Substitutions in a nanobody against a Hyphomicrobium DUF3572 protein

The target is a DUF3572 domain-containing protein from an unclassified Hyphomicrobium.

Target sequence: MCALKADRPKGLTREAAETIAIQAIGFLAEDPNRIGRFMALTGLEPDTLFAGAETAPVQVAVLDYLLSDESLLMVFSGHAALDPPAISAARALLDGAGHGGHD

Starting nanobody, numbered sequentially along the chain: QVQLVESGGGLAQAGGSLRLSCAASGRTSSYNIDAWFRQPPGKEREFVAAGSWSMVFTYYADSVKGRFTISRDNAKNTVYLQMNSLKPEDTAVYYCAALAIDPGGGGRVRYYWGQGTQVTVSS

The two are predicted to dock like this:
Amino acid sequence: MCALKADRPKGLTREAAETIAIQAIGFLAEDPNRIGRFMALTGLEPDTLFAGAETAPVQVAVLDYLLSDESLLMVFSGHAALDPPAISAARALLDGAGHGGHD
Amino acid sequence: QVQLVESGGGLAQAGGSLRLSCAASGRTSSYNIDAWFRQPPGKEREFVAAGSWSMVFTYYADSVKGRFTISRDNAKNTVYLQMNSLKPEDTAVYYCAALAIDPGGGGRVRYYWGQGTQVTVSS
């Protein structure tokens, strides 16, 4: 799928990618159906989701979820004033090929 | 810089109630998550409750569901944890936390933590 390509906007930093991820968490949390489905599909319990929200695994999981649902992705993109390629790039950066991740 | 200050802890009897407050400053994002964690004696810090920015949704650990309620007073930028039907197992240092973005634009997403307030529930 095109949204999963590793291309990223010029100037995307790790900090900007984390910002997109926290916006995504907050976006899901404002709707019980959205966050409920996310937790059911990923198997994350509320304690794991919220205790791990600042970690790359949770952040990647949230962005993967949005990227897998085009309709939801477009709603989030509109809310956050972001293009879907920026979201895909954020996910790729946070998953990082080894060196940009959490310690 | 996000700063959080807890208050309202203290000693309670089993079955009693306490209301914790968390005054916040320095927030710049409308997608923040507010949360309460606790650290029981000799145990790791554990999740208690979280609420979305609007508090339309709240999420609770199973151990406190139905007894604790998280809420927010937007005018005071203060988050509350109403703790009812307290049990000795609720004894812990309670921390408020905000998942927020450093307003400097180069900071990392992280929980910002208060210093904690002790809650002790005697039988």

All structures and binding effects described here are predicted by computation, and none has been measured in a laboratory.

With the starting nanobody as the baseline, what does S52L/L99F, in CDR2 and CDR3, do? Result: The pair is predicted to weaken binding greatly. In the baseline, the binder's Ser52 hydrogen-bonds to target Glu30, and its Leu99 rests against target Ile22 and Ala53. Leucine cannot supply that side-chain bond, and phenylalanine needs more room. Either could be responsible, since the variant has no reliable pose to inspect.

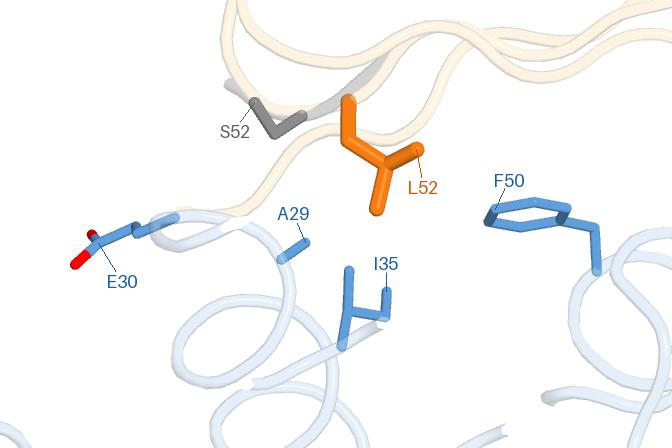
S52L near target Ala29 and Glu30, with the old side chain in gray, the new one in orange and target residues in blue. Throughout, dashed lines are the polar contacts of just the one model drawn; the description keeps to bonds found in a majority of the models.

What happens with Y31L/F57L, which replaces aromatic rings in CDR1 and CDR2? Result: Predicted binding is essentially unchanged, so the baseline stays. The binder's Leu31 only grazes target Gln23, Gly26 and Phe27, and lacks the tyrosine's hydrogen bond to target His79. Its Leu57 lies along target Ala29 through Pro32. Three CDR2 hydrogen bonds disappear, perhaps offset by new packing of binder Tyr59 against target Met39 and Pro46.

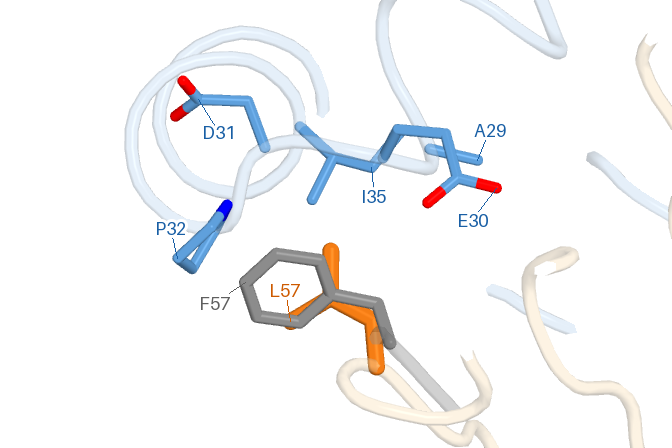
F57L beside target Ala29, Glu30, Asp31 and Pro32.

How does Y59D/V109F, in CDR2 and CDR3, compare? Result: This design is inferior by the score, and its pose is uncertain. The binder's Tyr59 normally bonds to the backbone of target Ala29 and covers target Ile35 and Phe50, a greasy surface that a short, charged aspartate probably suits poorly. Phenylalanine may also be too large where binder Val109 meets target Glu18, Thr19 and Ile22.

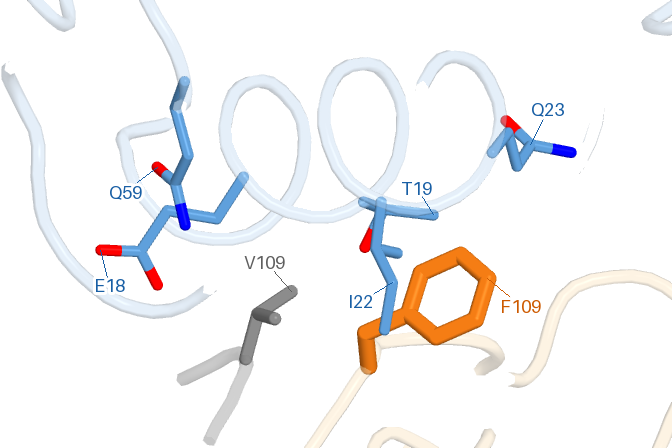
V109F laid onto the earlier pose, near target Glu18, Thr19 and Ile22.

What about Y31I/D102V, in CDR1 and CDR3? Result: The score hardly moves, and the pair is set aside. The binder's Ile31 touches target Ile22 and Gln23, giving up the bond to His79, while binder position 102 has no lasting contact as either residue. Having now been replaced twice without a net cost, Tyr31 looks dispensable.

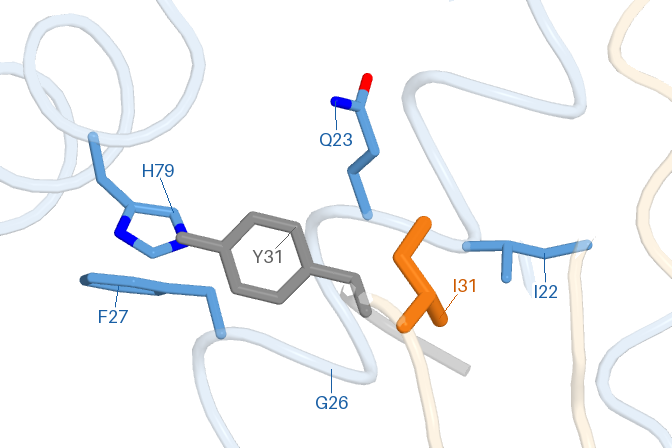
Y31I among target Ile22, Gln23, Gly26, Phe27 and His79.

Suppose both substitutions fall in CDR1: what does Y31S/I33K do? Result: The design is expected to be a much weaker binder. No dependable pose emerges, but the binder's Ile33 ordinarily sits against target Phe50, and burying a lysine's charge there would be costly. Serine also removes most of the packing surface at binder position 31, so the blame cannot be divided.

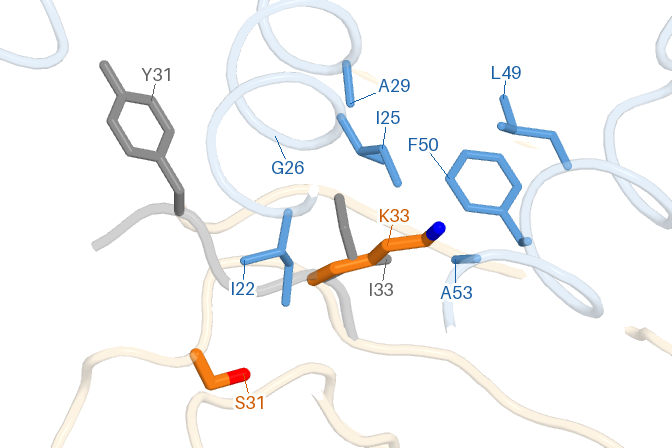
Y31S/I33K laid onto the earlier pose, near target Ile22, Gly26 and Phe50.

And if the lysine is paired with a CDR3 substitution, as I33K/L99I? Result: Predicted binding again weakens sharply, with no trustworthy pose. Lys33 is common to both designs, which supports the inference that target Phe50 needs a nonpolar neighbor. Isoleucine branches closer to the backbone than leucine, so binder position 99 may also fit less well against target Ile22 and Ala53.

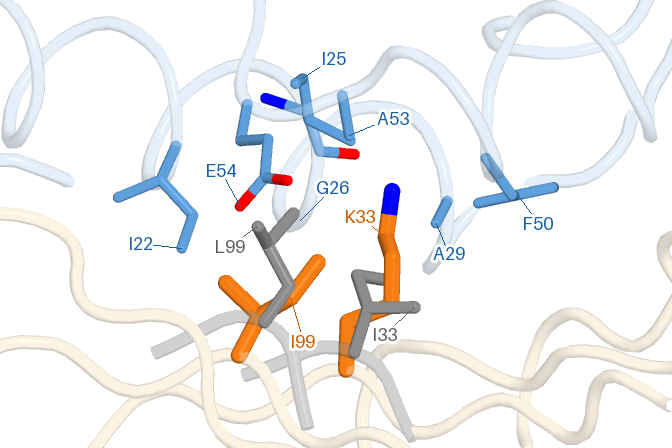
I33K/L99I laid onto the earlier pose, near target Ile22, Phe50 and Ala53.

What follows from N32Q/A50L, which lengthens side chains in CDR1 and CDR2? Result: This design is far superior by the score and becomes the baseline. The binder's Gln32 reaches target Gly26, whereas asparagine had no steady contact, and its Leu50 meets target Pro46, whereas alanine touched Phe50. The pose shifts: target Phe50 now lies against binder Ala35 and framework Phe37, and binder Ser52 bonds to the backbone of target Ala29. This new seating probably outweighs the lost contacts, including the bond to target His79, though neither substitution can be credited alone.

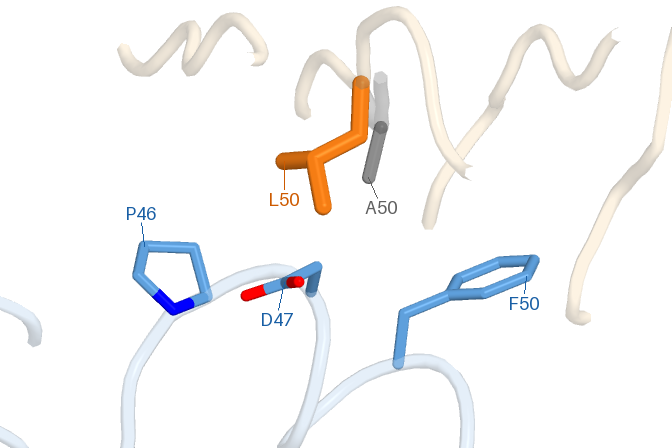
A50L near target Pro46, Asp47 and Phe50.

How does the new baseline respond to R108H/Y111K in CDR3? Result: Binding is predicted to stay about the same, and the pair is not kept. The binder's His108 adds a hydrogen bond to target Glu15, which arginine only packed against. Its Lys111 retains the tyrosine's bonds to the backbone of target Phe50 and Ala51 and still lies against Phe50, but loses the bond to Ala53. The gains and losses may cancel.

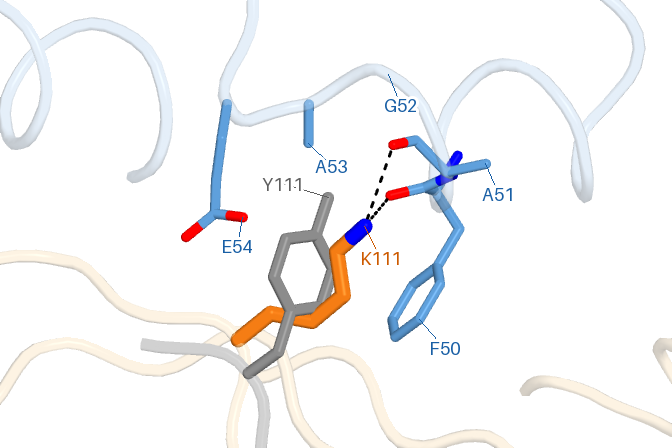
Y111K beside target Phe50, Ala51, Ala53 and Glu54.

What is the effect of S54K/V56H in CDR2? Result: A weaker binder is expected. The binder's Ser54 holds target Glu30 through both its backbone and its hydroxyl, whereas lysine keeps only the backbone bond, despite its complementary charge. Binder His56 bonds to the Glu30 backbone but gives up valine's packing on Glu30 and Pro32, and binder Ala97 loses contact with target Phe50. Any of these losses could contribute.

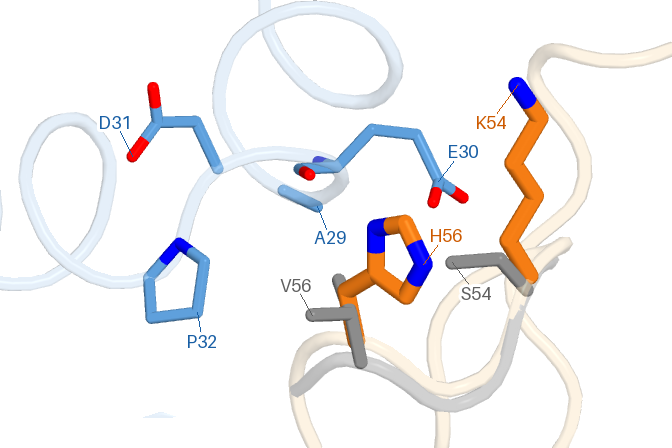
S54K/V56H near target Glu30 and Pro32.

What if CDR2 regains its alanine while CDR3 takes a threonine, in L50A/I101T? Result: The design is far inferior by the score. The pose moves back toward the original arrangement, with binder Ala50 on target Phe50 and binder Ala35 and Phe37 no longer touching that ring. Gln32 is still present in the binder, so Leu50 seems important to the newer seating. However, binder Thr101 also loses isoleucine's contacts with target Thr19 and Gln23, and may share the cost.

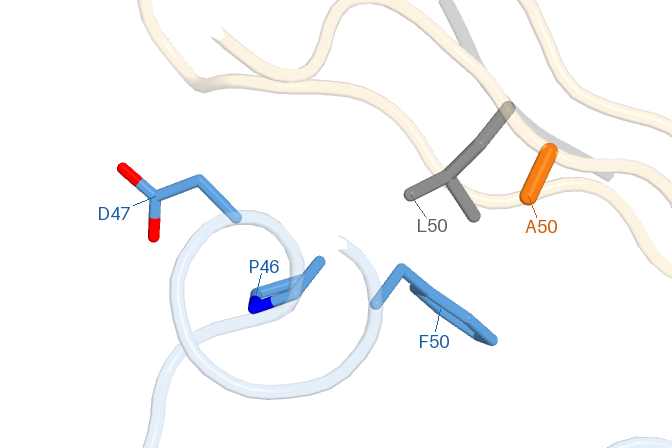
L50A near target Pro46, Asp47 and Phe50.

How does G107P/V109G, in CDR3, fare? Result: It is predicted to strengthen binding and is carried forward. The contacts do not explain why. The binder's Gly107 had a backbone bond to target Thr19, and its Val109 packed against Thr19 and Ile22, while the replacements merely brush target Glu15 and Glu54, respectively. Proline restricts a backbone and glycine frees it, so a more suitable loop shape is one possibility.

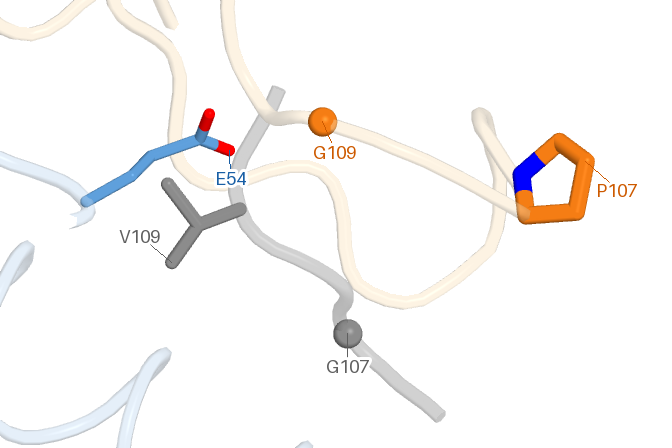
G107P/V109G near target Glu54, with the earlier binder laid onto the variant's pose.

What does S54N/A97W, in CDR2 and CDR3, do to this baseline? Result: Binding is predicted to become much weaker, and the pose is unresolved. The binder's Ala97 sits at the edge of target Phe50, where there may be no room for tryptophan. Asparagine can form hydrogen bonds, but whether it preserves binder Ser54's hold on target Glu30 is unknown.

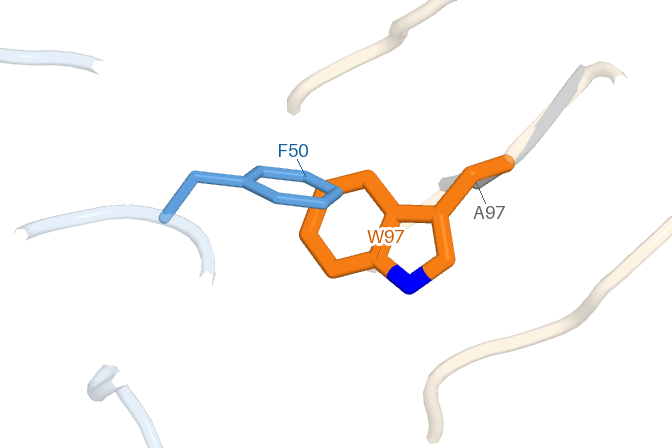
A97W laid onto the earlier pose, beside target Phe50.

What comes of A35F/S54H, in CDR1 and CDR2? Result: By the score, it is greatly inferior. The binder's His54 keeps both bonds to target Glu30, so suspicion falls on its Phe35. That ring touches target Phe50, as alanine did, but binder Phe37, Leu99 and Tyr111 all lose their packing there, while only Phe57 gains it. One large side chain appears to displace several useful ones.

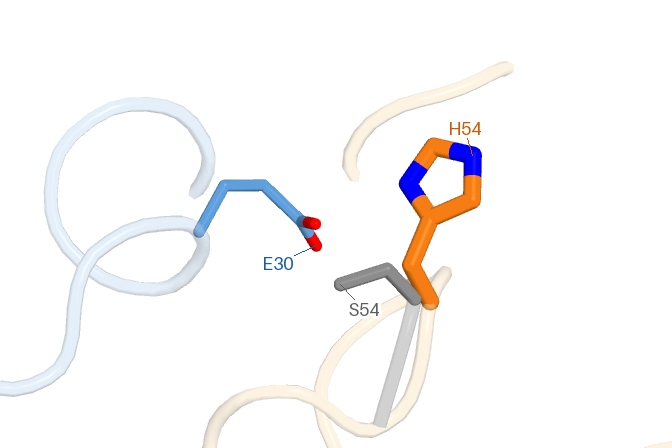
S54H beside target Glu30.

Next, what is the outcome of S54R/L99F, in CDR2 and CDR3? Result: This design is expected to be a far weaker binder. Its Arg54 scarcely reaches target Glu30, and its Ser52 also loses a bond to that glutamate. Binder Phe99 keeps leucine's contacts with target Ile22, Phe50 and Ala53 and adds Ile25. Both designs containing Phe99 fare badly, which suggests that the extra bulk disturbs the fit, although it is never tested alone.

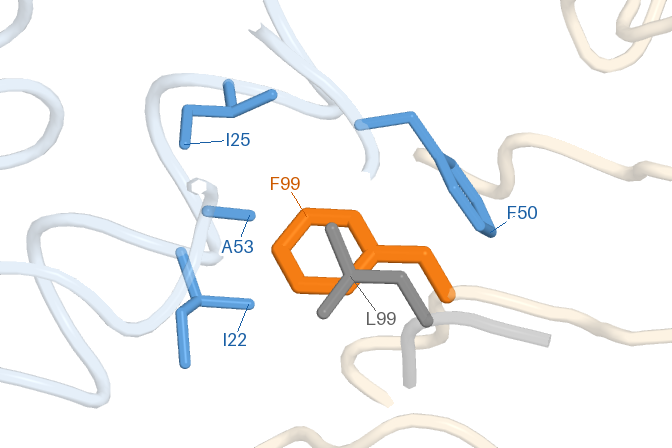
L99F among target Ile22, Ile25, Phe50 and Ala53.

What does Y31I/V56R, in CDR1 and CDR2, bring? Result: A stronger binder is expected, and it becomes the baseline. Binder position 31 has no steady contact before or after. The binder's Arg56 keeps valine's packing on target Pro32 and adds a bond to the Glu30 backbone, and its charge may suit this acidic region. Elsewhere, binder Tyr59 gains a bond to target Glu45 and binder Arg110 reaches target Glu18, while binder Ser52 trades its Glu30 bond for packing. Arg56 is the likelier contributor, but the pair is not separated.

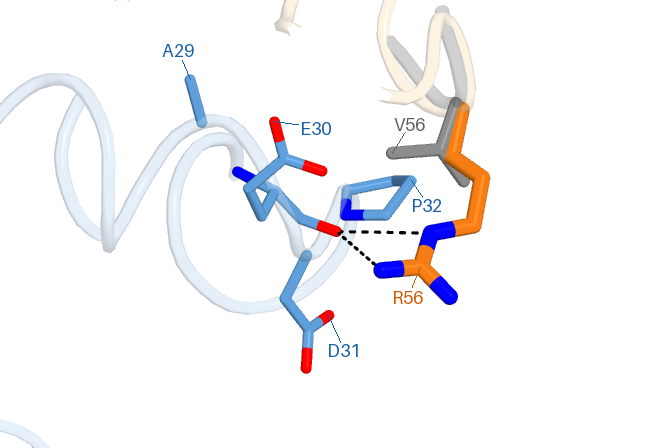
V56R near target Glu30, Asp31 and Pro32.

What happens if the arginine moves within CDR2, as S54R/R56T? Result: The two designs are about level by the score, so the baseline stands. The binder's Arg54 loses serine's side-chain bond to target Glu30, but its Thr56 and Ser52 each gain one, and Thr56 leaves target Pro32. The glutamate apparently accepts different arrangements of hydrogen-bond donors. Arg54 is tolerated here, adding to the suspicion of Phe99 in the earlier pairing.

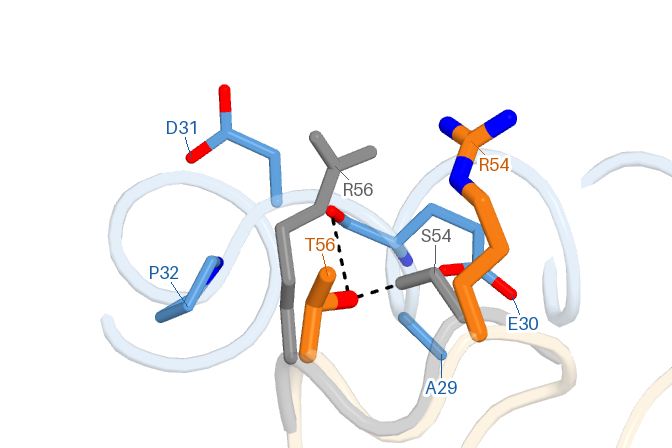
S54R/R56T near target Glu30 and Pro32.

How does A35W/A98F, in CDR1 and CDR3, perform? Result: It is predicted to weaken binding severely. The binder's Trp35 still touches target Phe50, but its Phe37 loses that ring and its Leu50 loses target Pro46. Binder Phe98 lacks even alanine's faint contact with Phe50. As with A35F, crowding around the target's ring is a plausible cause.

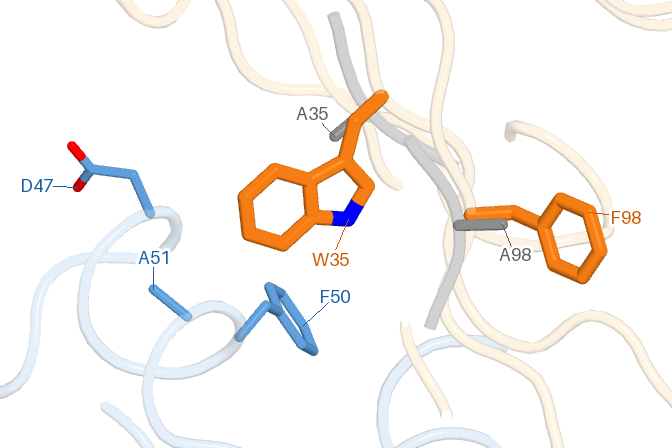
A35W/A98F near target Asp47, Phe50 and Ala51.

And what does L50F/A98L, in CDR2 and CDR3, do? Result: A much weaker binder is expected. The binder's Phe50 meets target Pro46 as leucine did, but binder Phe57 leaves target Met39 and Pro46 for Pro32, which binder Arg56 no longer touches. Binder Leu98 makes no steady contact. The larger ring may push its neighbors aside, though enlarging position 98 could also be responsible.

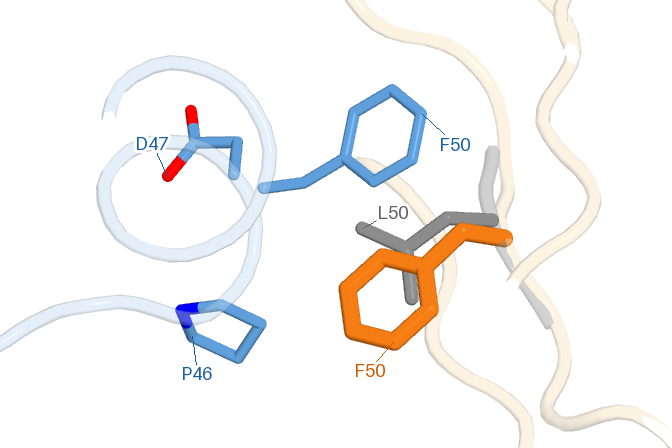
L50F near target Pro46, Asp47 and Phe50.

The best design overall carries Y31I/N32Q/A50L/V56R/G107P/V109G. It is far superior to the starting nanobody by the score, and its interface is predicted with confidence.

Final sequence: QVQLVESGGGLAQAGGSLRLSCAASGRTSSIQIDAWFRQPPGKEREFVALGSWSMRFTYYADSVKGRFTISRDNAKNTVYLQMNSLKPEDTAVYYCAALAIDPGGGPRGRYYWGQGTQVTVSS

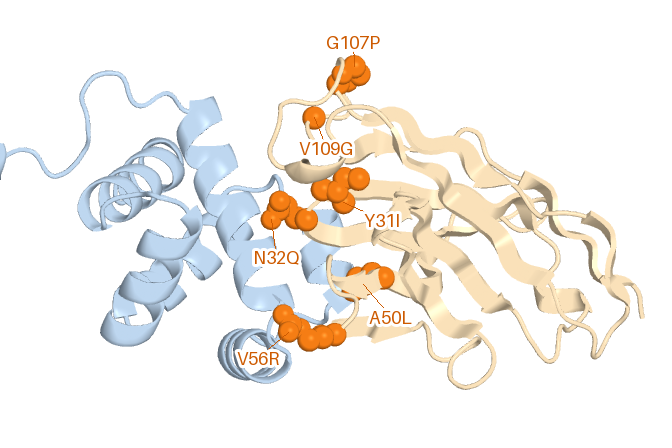
The final complex, with the target in pale blue, the binder in pale orange and side chains that differ from the start as orange spheres.

What, then, does this target want from a binder? The predictions favor a close, largely nonpolar fit around target Phe50, supplied by binder Ile33, Ala35, Phe37, Leu99 and Tyr111. They favor a medium-sized leucine at binder position 50 against target Pro46, accompanied by Gln32 against target Gly26 and Phe57 over target Ile35 and Met39. At target Glu30 and its neighbors, they favor hydrogen-bond donors from binder positions 52 to 56, with some freedom in the arrangement, and binder Tyr59 adds a bond to target Glu45. In CDR3, the favored design pairs Pro107 with Gly109, sets Leu99 and Ile101 against target Ile22, runs Arg110 along the target helix from Glu15 to Ile22, and bonds Tyr111 to the target backbone around Ala51.

Since every substitution comes paired with another, the cautions are inferences. The predictions disfavor lysine at binder position 33, aromatic bulk at 35, 97 and 99, larger residues at 98, and either alanine or phenylalanine in place of Leu50. Above all, they favor side chains sized so that their neighbors can stay in contact with the target.